# Side-chain replacements in a nanobody modelled against 7,8-dihydroneopterin aldolase

The target was 7,8-dihydroneopterin aldolase from Nitriliruptoria.

Target sequence: MGAGDRIELVGLRAYGRHGVQPEEHTRGQPFVVDVTLSVDLRGAGASDALRDTVDYGALADRVRAAITDTRFDLIEALAEHVAGLALDEPRVEEASVRVAKPHAPVPADVGEVAVSVTRSRESAS

Starting nanobody, numbered sequentially along the chain: QVQLQESGGGLVQPGGSLRLSCAASGSVSSIKLYGWYRQPPGKQREWVATIFGSGGIQYADSVKGRFAISRDNAKNTVYLQMNDLKPEDTAVYYCNALWGTTYSWGQGTQVTVSS

Predicted starting complex, target first:
Amino acid sequence: MGAGDRIELVGLRAYGRHGVQPEEHTRGQPFVVDVTLSVDLRGAGASDALRDTVDYGALADRVRAAITDTRFDLIEALAEHVAGLALDEPRVEEASVRVAKPHAPVPADVGEVAVSVTRSRESAS
Amino acid sequence: QVQLQESGGGLVQPGGSLRLSCAASGSVSSIKLYGWYRQPPGKQREWVATIFGSGGIQYADSVKGRFAISRDNAKNTVYLQMNDLKPEDTAVYYCNALWGTTYSWGQGTQVTVSS
């Protein structure tokens, strides 16, 4: 197990239509997603070879597409979907995903609404 | 722990249909959702469809209207009905399941769409 090695995709911003309110479906709003991948980086660091690491550019594109091209009632479900995309990469042992609505239409005066999930791959034995 | 086994792949002509199955065993009562993914030759694995415990369903745009995901809770099995198959649907298809906070993956089944 890598000693805390990770890859971070921070501040991935895209417009989406997630939410239960009518204006969220019709106007949309920005979403901000952070993904932290627990991955052993020792091989890639030693080899300087792209094939030895996670293609985080491709993952970022898949996450952006998830924000723009899917529609969930709850950002909990979007976060779950993104975690599944992250763990689709075999090298990823654990993924932490935060999904934020900076402009969530809530009655309270909050800075943002966000959810975070952490998911793992079944350990090989 | 949850184990998954896919079946139903094969060779089919363009326009044909196949039904994939994914049988779950082990701690099946803890499963919260199932998904289907595929890996086309020489390409990255891509998401195809998800079915949530609530019954909600989502599809990738490339398969919407042609594929249908469903489940049979009595058999602990999820299905992917694939209709109007095209050469670009050729891939190894994998199912996964979320149980607790952990994802498990099957070994995959080959689908080939060719004349």
């Amino acid at each position: 197990m890598g000693a805390g090695d990770r890859i971070e995709l921070v501040g991935l911003r895209a417009y989406g239509r997630h939410g239960v309110q009518p204006e969220e479906h019709t106007r949309g709003q920005p979403f901000v997603v952070d993904v932290t991948l627990s991955v052993d980086l020792r091989g890639a660091g030693a080899s300087d070879a792209l094939r030895d690491t996670v293609d985080y550019g491709a993952l970022a594109d898949r996450v952006r597409a998830a924000i723009t091209d899917t529609r969930f009632d709850l950002i909990e479900a979007l976060a779950e979907h993104v975690a599944g995309l992250a763990l689709d990469e075999p090298r990823v042992e654990e993924a932490s995903v935060r999904v934020a609505k900076p402009h969530a239409p809530v009655p309270a005066d909050v800075g943002e609404v966000a959810v975070s999930v952490t998911r793992s791959r079944e350990s090989a034995s | 722990q949850v184990q998954l086994q896919e079946s139903g792949g094969g060779l089919v002509q363009p326009g044909g249909s196949l039904r994939l199955s994914c049988a779950a065993s082990g701690s099946v009562s803890s499963i919260k959702l199932y998904g289907w993914y595929r890996q086309p030759p020489g390409k990255q694995r891509e998401w195809v469809a998800t079915i949530f415990g609530s019954g909600g369903i989502q599809y990738a745009d490339s398969v919407k209207g042609r594929f249908a995901i469903s489940r049979d809770n009595a058999k602990n099995t999820v299905y992917l009905q694939m209709n109007d198959l095209k050469p670009e649907d050729t891939a190894v298809y994998y199912c996964n399941a979320l149980w607790g906070t952990t994802y498990s993956w099957g070994q995959g089944t080959q689908v080939t769409v060719s004349s």

All structures and outcomes described here were computed, and none was tested experimentally.

## CDR3 and the target's C-terminal strand

The first variant of the starting design, the initial baseline, carried T101R and Y103Q in CDR3. Thr101 had paired its backbone with target Ser120. Tyr103 had paired with target Ser120 and Glu122, hydrogen-bonded to Glu80, and rested against Gly84, Leu87 and Arg119. Predicted binding was greatly reduced, and no reliable pose emerged. Glutamine may have filled the ring's site poorly, while Arg101 may have been repelled by target Arg119.

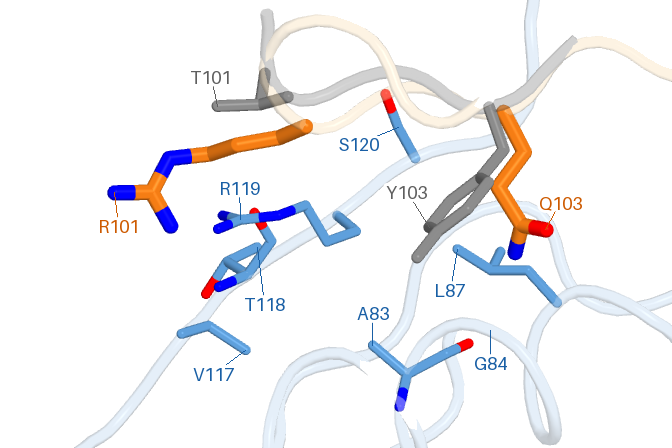
Y103Q and T101R overlaid on the baseline pose near target Leu87, Arg119 and Ser120, with old side chains gray, new ones orange and target residues blue. Dashes in these pictures mark polar contacts in a single prediction; the discussion ignores those that don't recur across predictions.

Q58N, L98F and S104V came next. Gln58, in CDR2, had touched target Phe72 and hydrogen-bonded to the Arg71 backbone, Leu98 had contacted Glu80, and Ser104 had hydrogen-bonded to Glu122. The combination was predicted to be very harmful, leaving the binder's placement uncertain. Asparagine has a shorter reach and valine lacks a hydroxyl, so both polar anchors may have suffered.

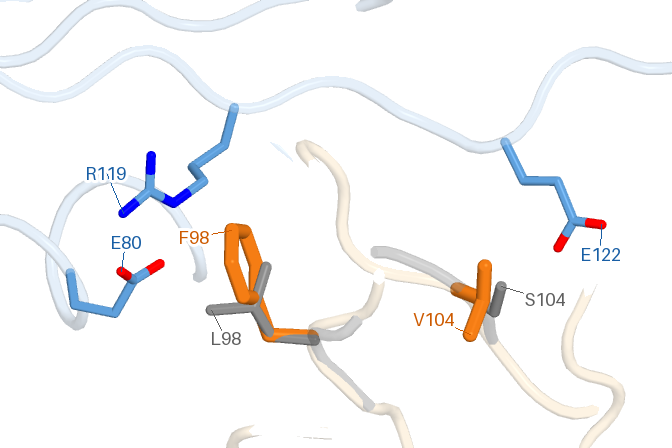
L98F and S104V overlaid on the baseline pose beside target Glu80, Arg119 and Glu122.

L98Y and T101L altered the binder residues that met target Glu80 and Ser120, respectively. Predicted binding was sharply reduced. No dependable model was obtained, although crowding by the larger side chains was a possible cause.

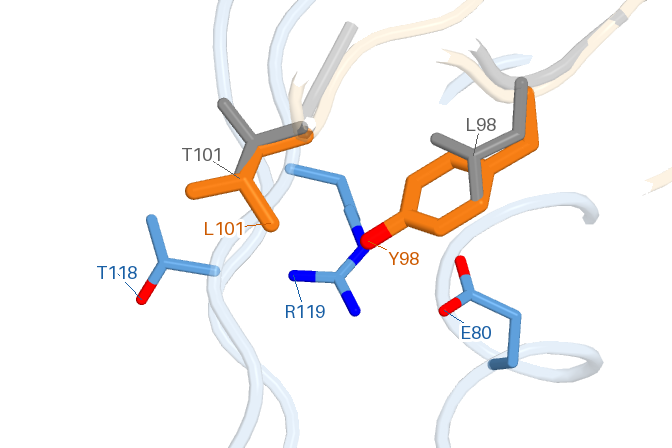
L98Y and T101L overlaid on the baseline pose near target Glu80, Thr118 and Arg119.

## The helix bearing Glu80 and His81

T50Y enlarged a CDR2 residue that had only grazed target His81, while Y103F removed the hydroxyl from the ring bonded to target Glu80. The pair was predicted to be very harmful and gave no trustworthy complex. Tyrosine may have been too bulky at position 50, but this variant alone could not separate the replacements.

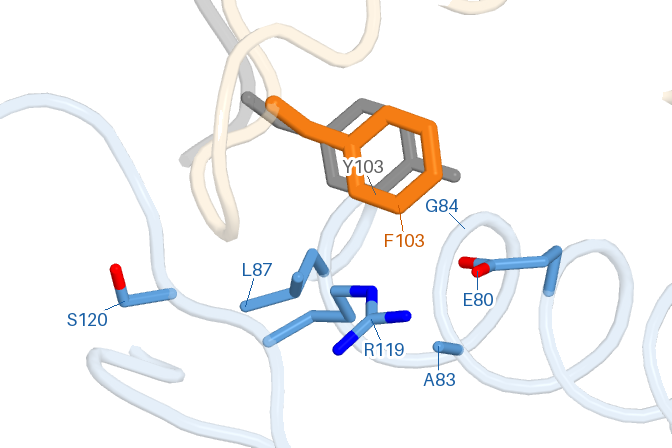
Y103F among target Glu80, Ala83, Gly84, Leu87 and Arg119.

Another variant combined L98I, T101S and Y103E. Leu98 and Tyr103 had both touched target Glu80, and Thr101 had bonded to the Ser120 backbone. Predicted binding was much reduced, with no clear pose. The first two replacements were conservative, whereas glutamate would have put a charge near target Glu80 and nonpolar Leu87, making it the likeliest liability.

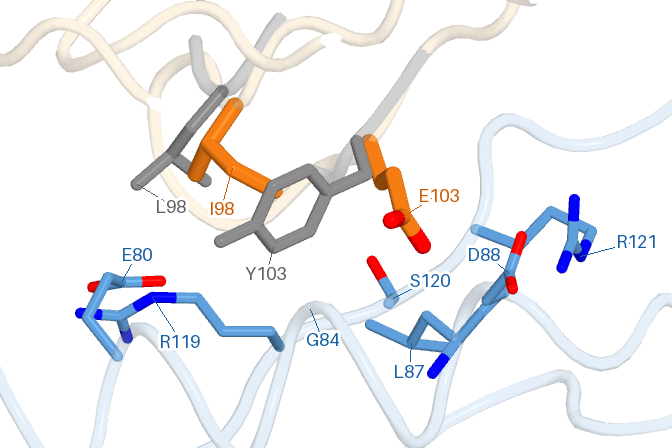
Y103E and L98I overlaid on the baseline pose near target Glu80, Leu87 and Arg119.

L33K changed a CDR1 residue lying against target Glu80. It was accompanied by T102S, where threonine had bonded to target Ser120 and touched Glu122, and by Y103H at the ring beside Leu87. This set was predicted to be severely harmful, and the complex was poorly defined. Any attraction between lysine and Glu80 was apparently insufficient, and histidine may have been too polar for the ring's site.

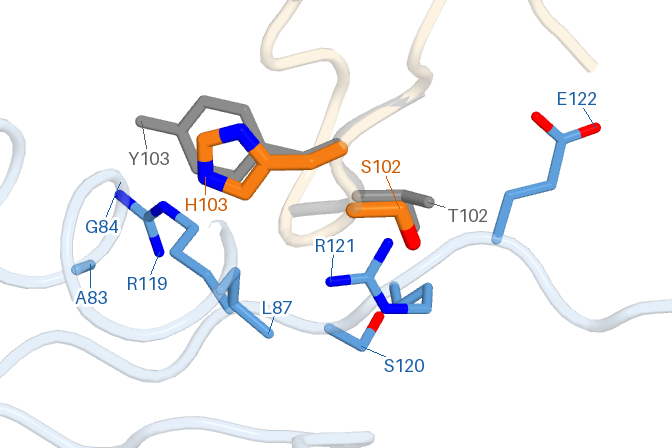
Y103H and T102S overlaid on the baseline pose beside target Leu87, Arg119, Ser120 and Glu122.

F52Y added a hydroxyl to the CDR2 ring resting on target Phe72 and Ala77, while L98F and S104Y enlarged the residues touching target Glu80 and Glu122. Predicted binding was again greatly reduced. Without a credible pose the cause remained open, though the added bulk may have been hard to accommodate.

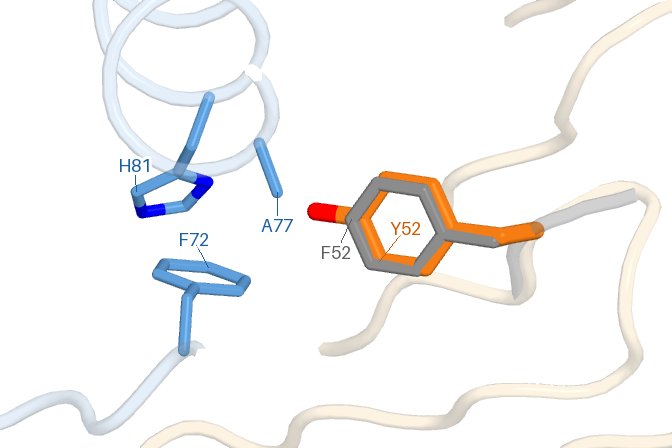
F52Y overlaid on the baseline pose near target Phe72, Ala77 and His81.

## The surroundings of Arg119

T101D, T102V and Y103F changed consecutive residues that had all hydrogen-bonded to target Ser120, with Tyr103 also bonding to Glu80. Predicted binding was improved, and this variant became the baseline.

Asp101 kept its backbone pairing and formed a salt bridge with target Arg119. Val102 lost the Ser120 bond but still touched Glu122. Phe103 gave up the Glu80 bonds, retained its other contacts and added Ala83. Elsewhere, binder Trp99 drew back from target Glu122, and binder Arg45 approached the like-charged Arg121. Charge pairing and a better nonpolar fit plausibly outweighed these costs, although no replacement was isolated. The tolerance of Y103F here also cast suspicion on T50Y in the earlier pair.

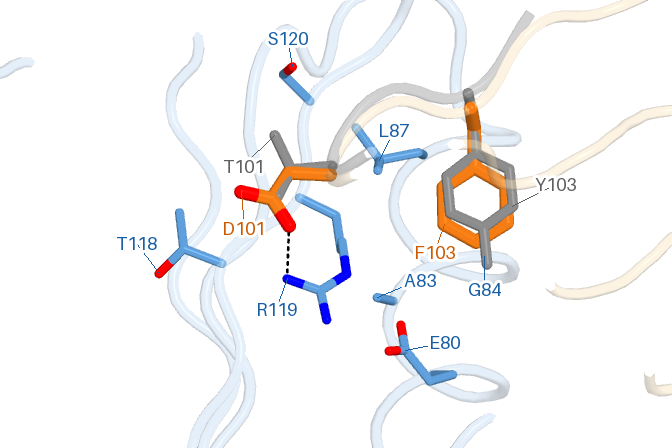
Y103F and T101D with target Glu80, Ala83, Leu87, Arg119 and Ser120.

L33F was then combined with D101T. Leu33 now only brushed target Glu80, whereas Asp101 held the salt bridge to Arg119. The result was predicted to be very harmful, and no convincing pose was found. Threonine could not supply that charge pair, but the starting design had managed with it, so the bulky Phe33 may also have contributed.

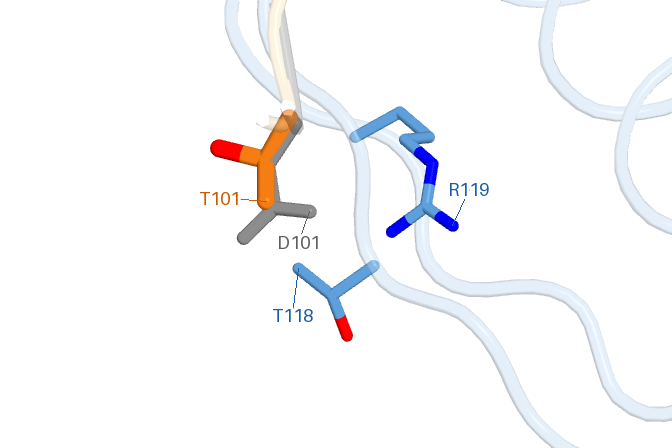
D101T beside target Thr118 and Arg119.

In L33I, G100D and V102L, the original residues had lightly touched target Glu80, lightly touched Arg119 and lain against Glu122, respectively. Predicted binding was strongly reduced, and the binder had no settled position. Glycine permits backbone angles that aspartate adopts less easily, so the CDR3 turn may have been strained.

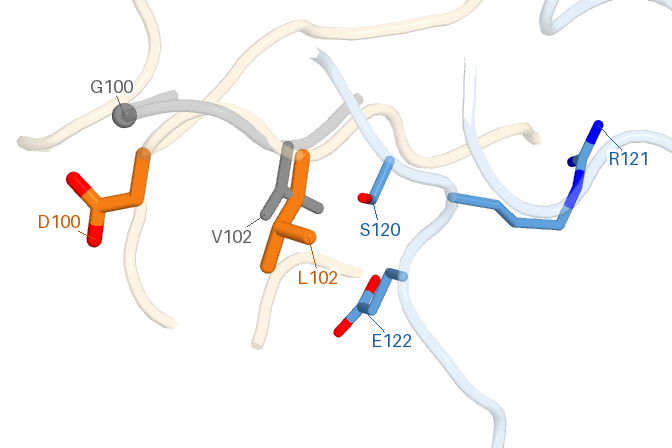
V102L and G100D near target Ser120, Arg121 and Glu122.

L33N and L98V shrank two leucines that made only slight contact, both with target Glu80 and Leu98 also with Arg119. They were predicted to be very harmful, yielding no reliable complex. Such marginal contacts did not explain the loss, and the leucines may instead have supported the binder's own loops.

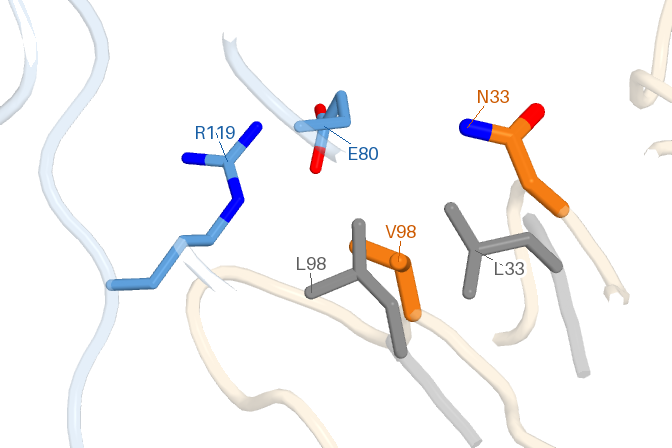
L98V and L33N near target Glu80 and Arg119.

## The rim near Glu122

Y34F changed a CDR1 residue without persistent target contact, and W99H replaced a ring that only skimmed target Glu122. The pair was predicted to be helpful and was carried forward. His99 hydrogen-bonded to Glu122, as did the backbone of binder Val2. Binder Gln44 bonded to target Asp55, and binder Arg45 was no longer close to Arg121. A smaller residue at position 99 may have let this edge settle, though a contribution from Phe34 could not be excluded.

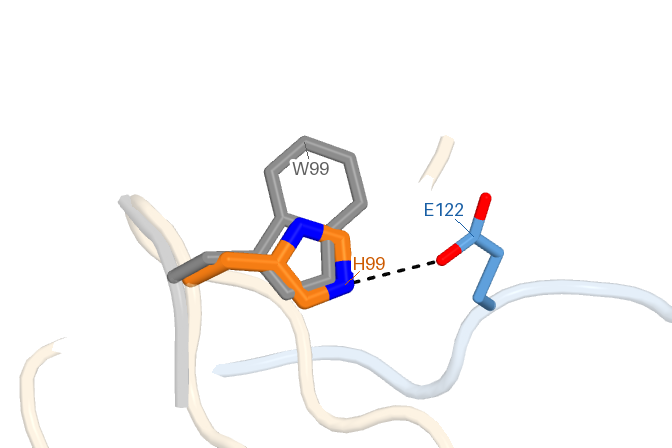
W99H beside target Glu122.

K32R, L33R and S104H followed. Lys32 had sat near the like-charged target Arg119, Leu33 had grazed Glu80, and Ser104 had bonded to Glu122. Predicted binding was greatly reduced, leaving no well-defined pose. More positive charge near Arg119 may have been unfavorable, and histidine may not have reproduced serine's compact hydrogen bond.

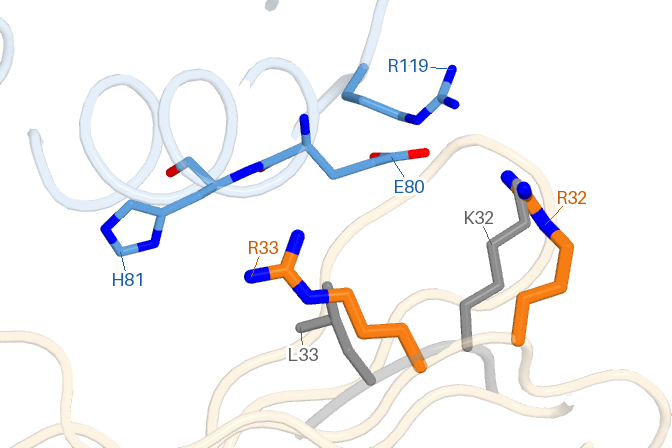
L33R and K32R near target Glu80, His81 and Arg119.

V28T and S54G changed residues lacking steady target contact, while H99I replaced the histidine bonded to target Glu122. Predicted binding was improved, making this the new baseline. None of the new residues touched the target consistently, so contacts did not explain the gain. The histidine's bond was evidently dispensable, and loop shape may have mattered more.

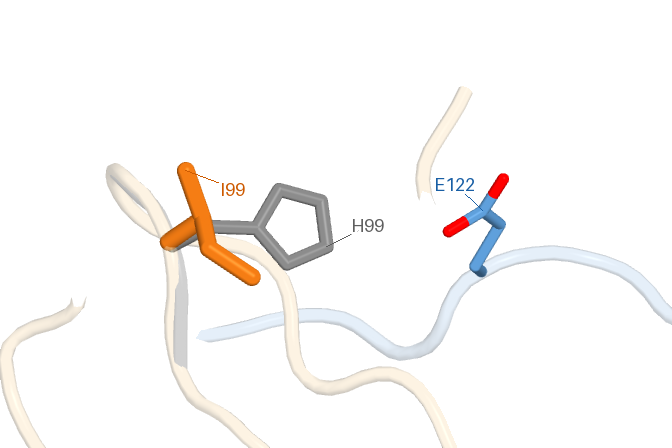
H99I beside target Glu122.

## The aromatic sites beside Phe72 and Leu87

F52V, D101S and F103Y were introduced together. Phe52 had covered target Phe72 and Ala77, Asp101 had paired with Arg119, and Phe103 had nestled against Ala83, Gly84, Leu87 and Arg119. The variant was predicted to be very harmful. Val52 made no lasting contact, Ser101 kept only the backbone bond to Ser120, and Tyr103 regained the Glu80 bonds but lost Ala83. The restored bonds apparently could not offset the missing aromatic contact and salt bridge.

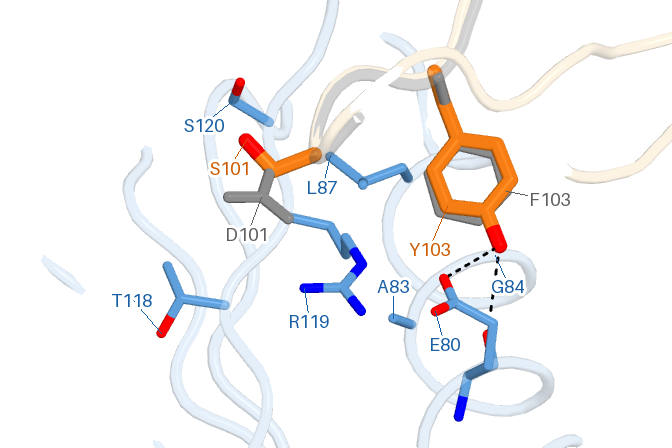
F103Y and D101S with target Glu80, Ala83, Leu87, Arg119 and Ser120.

L33I, D101L and F103W replaced, in turn, the leucine skimming target Glu80, the aspartate paired with Arg119 and the ring between Ala83, Leu87 and Arg119. Predicted binding was much reduced. Ile33 met Glu80 more fully, but Leu101 touched Arg119 without a salt bridge, Trp103 lost Ala83 and Arg119, and binder Val2 no longer bonded to Glu122. Backbone pairing survived, suggesting that side-chain charge and fit accounted for the difference.

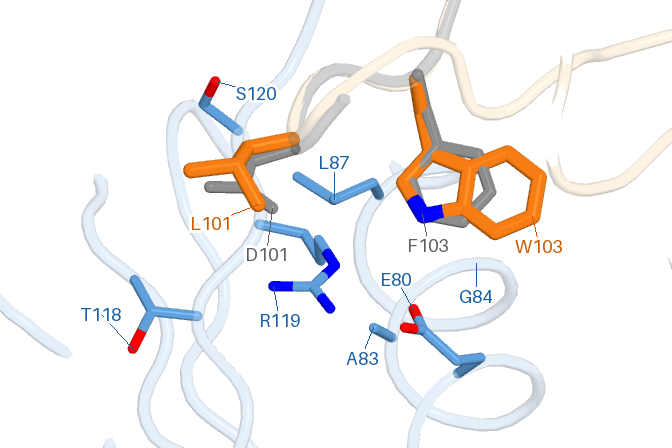
F103W and D101L with target Ala83, Gly84, Leu87, Arg119 and Ser120.

## The interface as a whole

The best design carried V28T, Y34F, S54G, W99I, T101D, T102V and Y103F. Its predicted binding was greatly improved over the start, and its interface was modelled with confidence.

Final sequence: QVQLQESGGGLVQPGGSLRLSCAASGSTSSIKLFGWYRQPPGKQREWVATIFGGGGIQYADSVKGRFAISRDNAKNTVYLQMNDLKPEDTAVYYCNALIGDVFSWGQGTQVTVSS

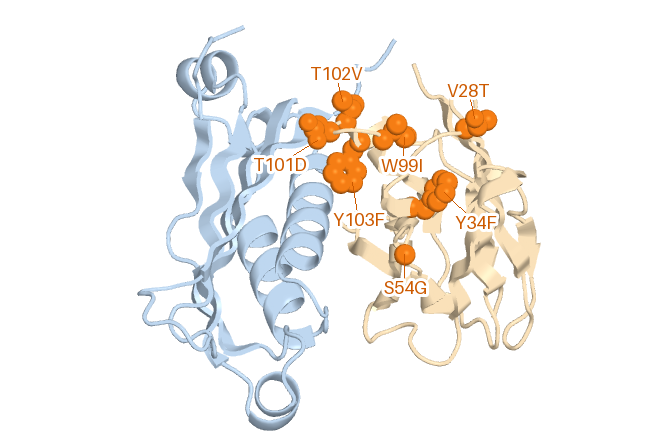
The final complex, with the target pale blue, the binder pale orange and side chains that differ from the start as orange spheres.

The predictions favored a CDR3 that paired its backbone with target Ser120 and Glu122. Along it, the preferred binder residues were an aspartate at 101 facing Arg119, a small nonpolar valine at 102, a phenylalanine at 103 against Ala83, Gly84 and Leu87, and a serine at 104 bonded to Glu122. Position 99 needed no direct contact.

In CDR2, the favored designs kept an aromatic Phe52 against target Phe72 and Ala77, and Gln58 reaching the Arg71 backbone. The unaltered framework supplied the rest: Trp47 lay against target Thr70, His81 and Leu85, Tyr37 and Trp105 met Asp88, Arg45 formed a salt bridge with Asp88, and Gln44 bonded to Asp55.

The predictions disfavored added positive charge near target Arg119, giving up Asp101 once it was present, polar or oversized residues at binder position 103, and added bulk at position 50. Every variant that replaced binder Leu33 or Leu98 also fared poorly. Because replacements were always made in groups, these preferences remained inferences about individual positions.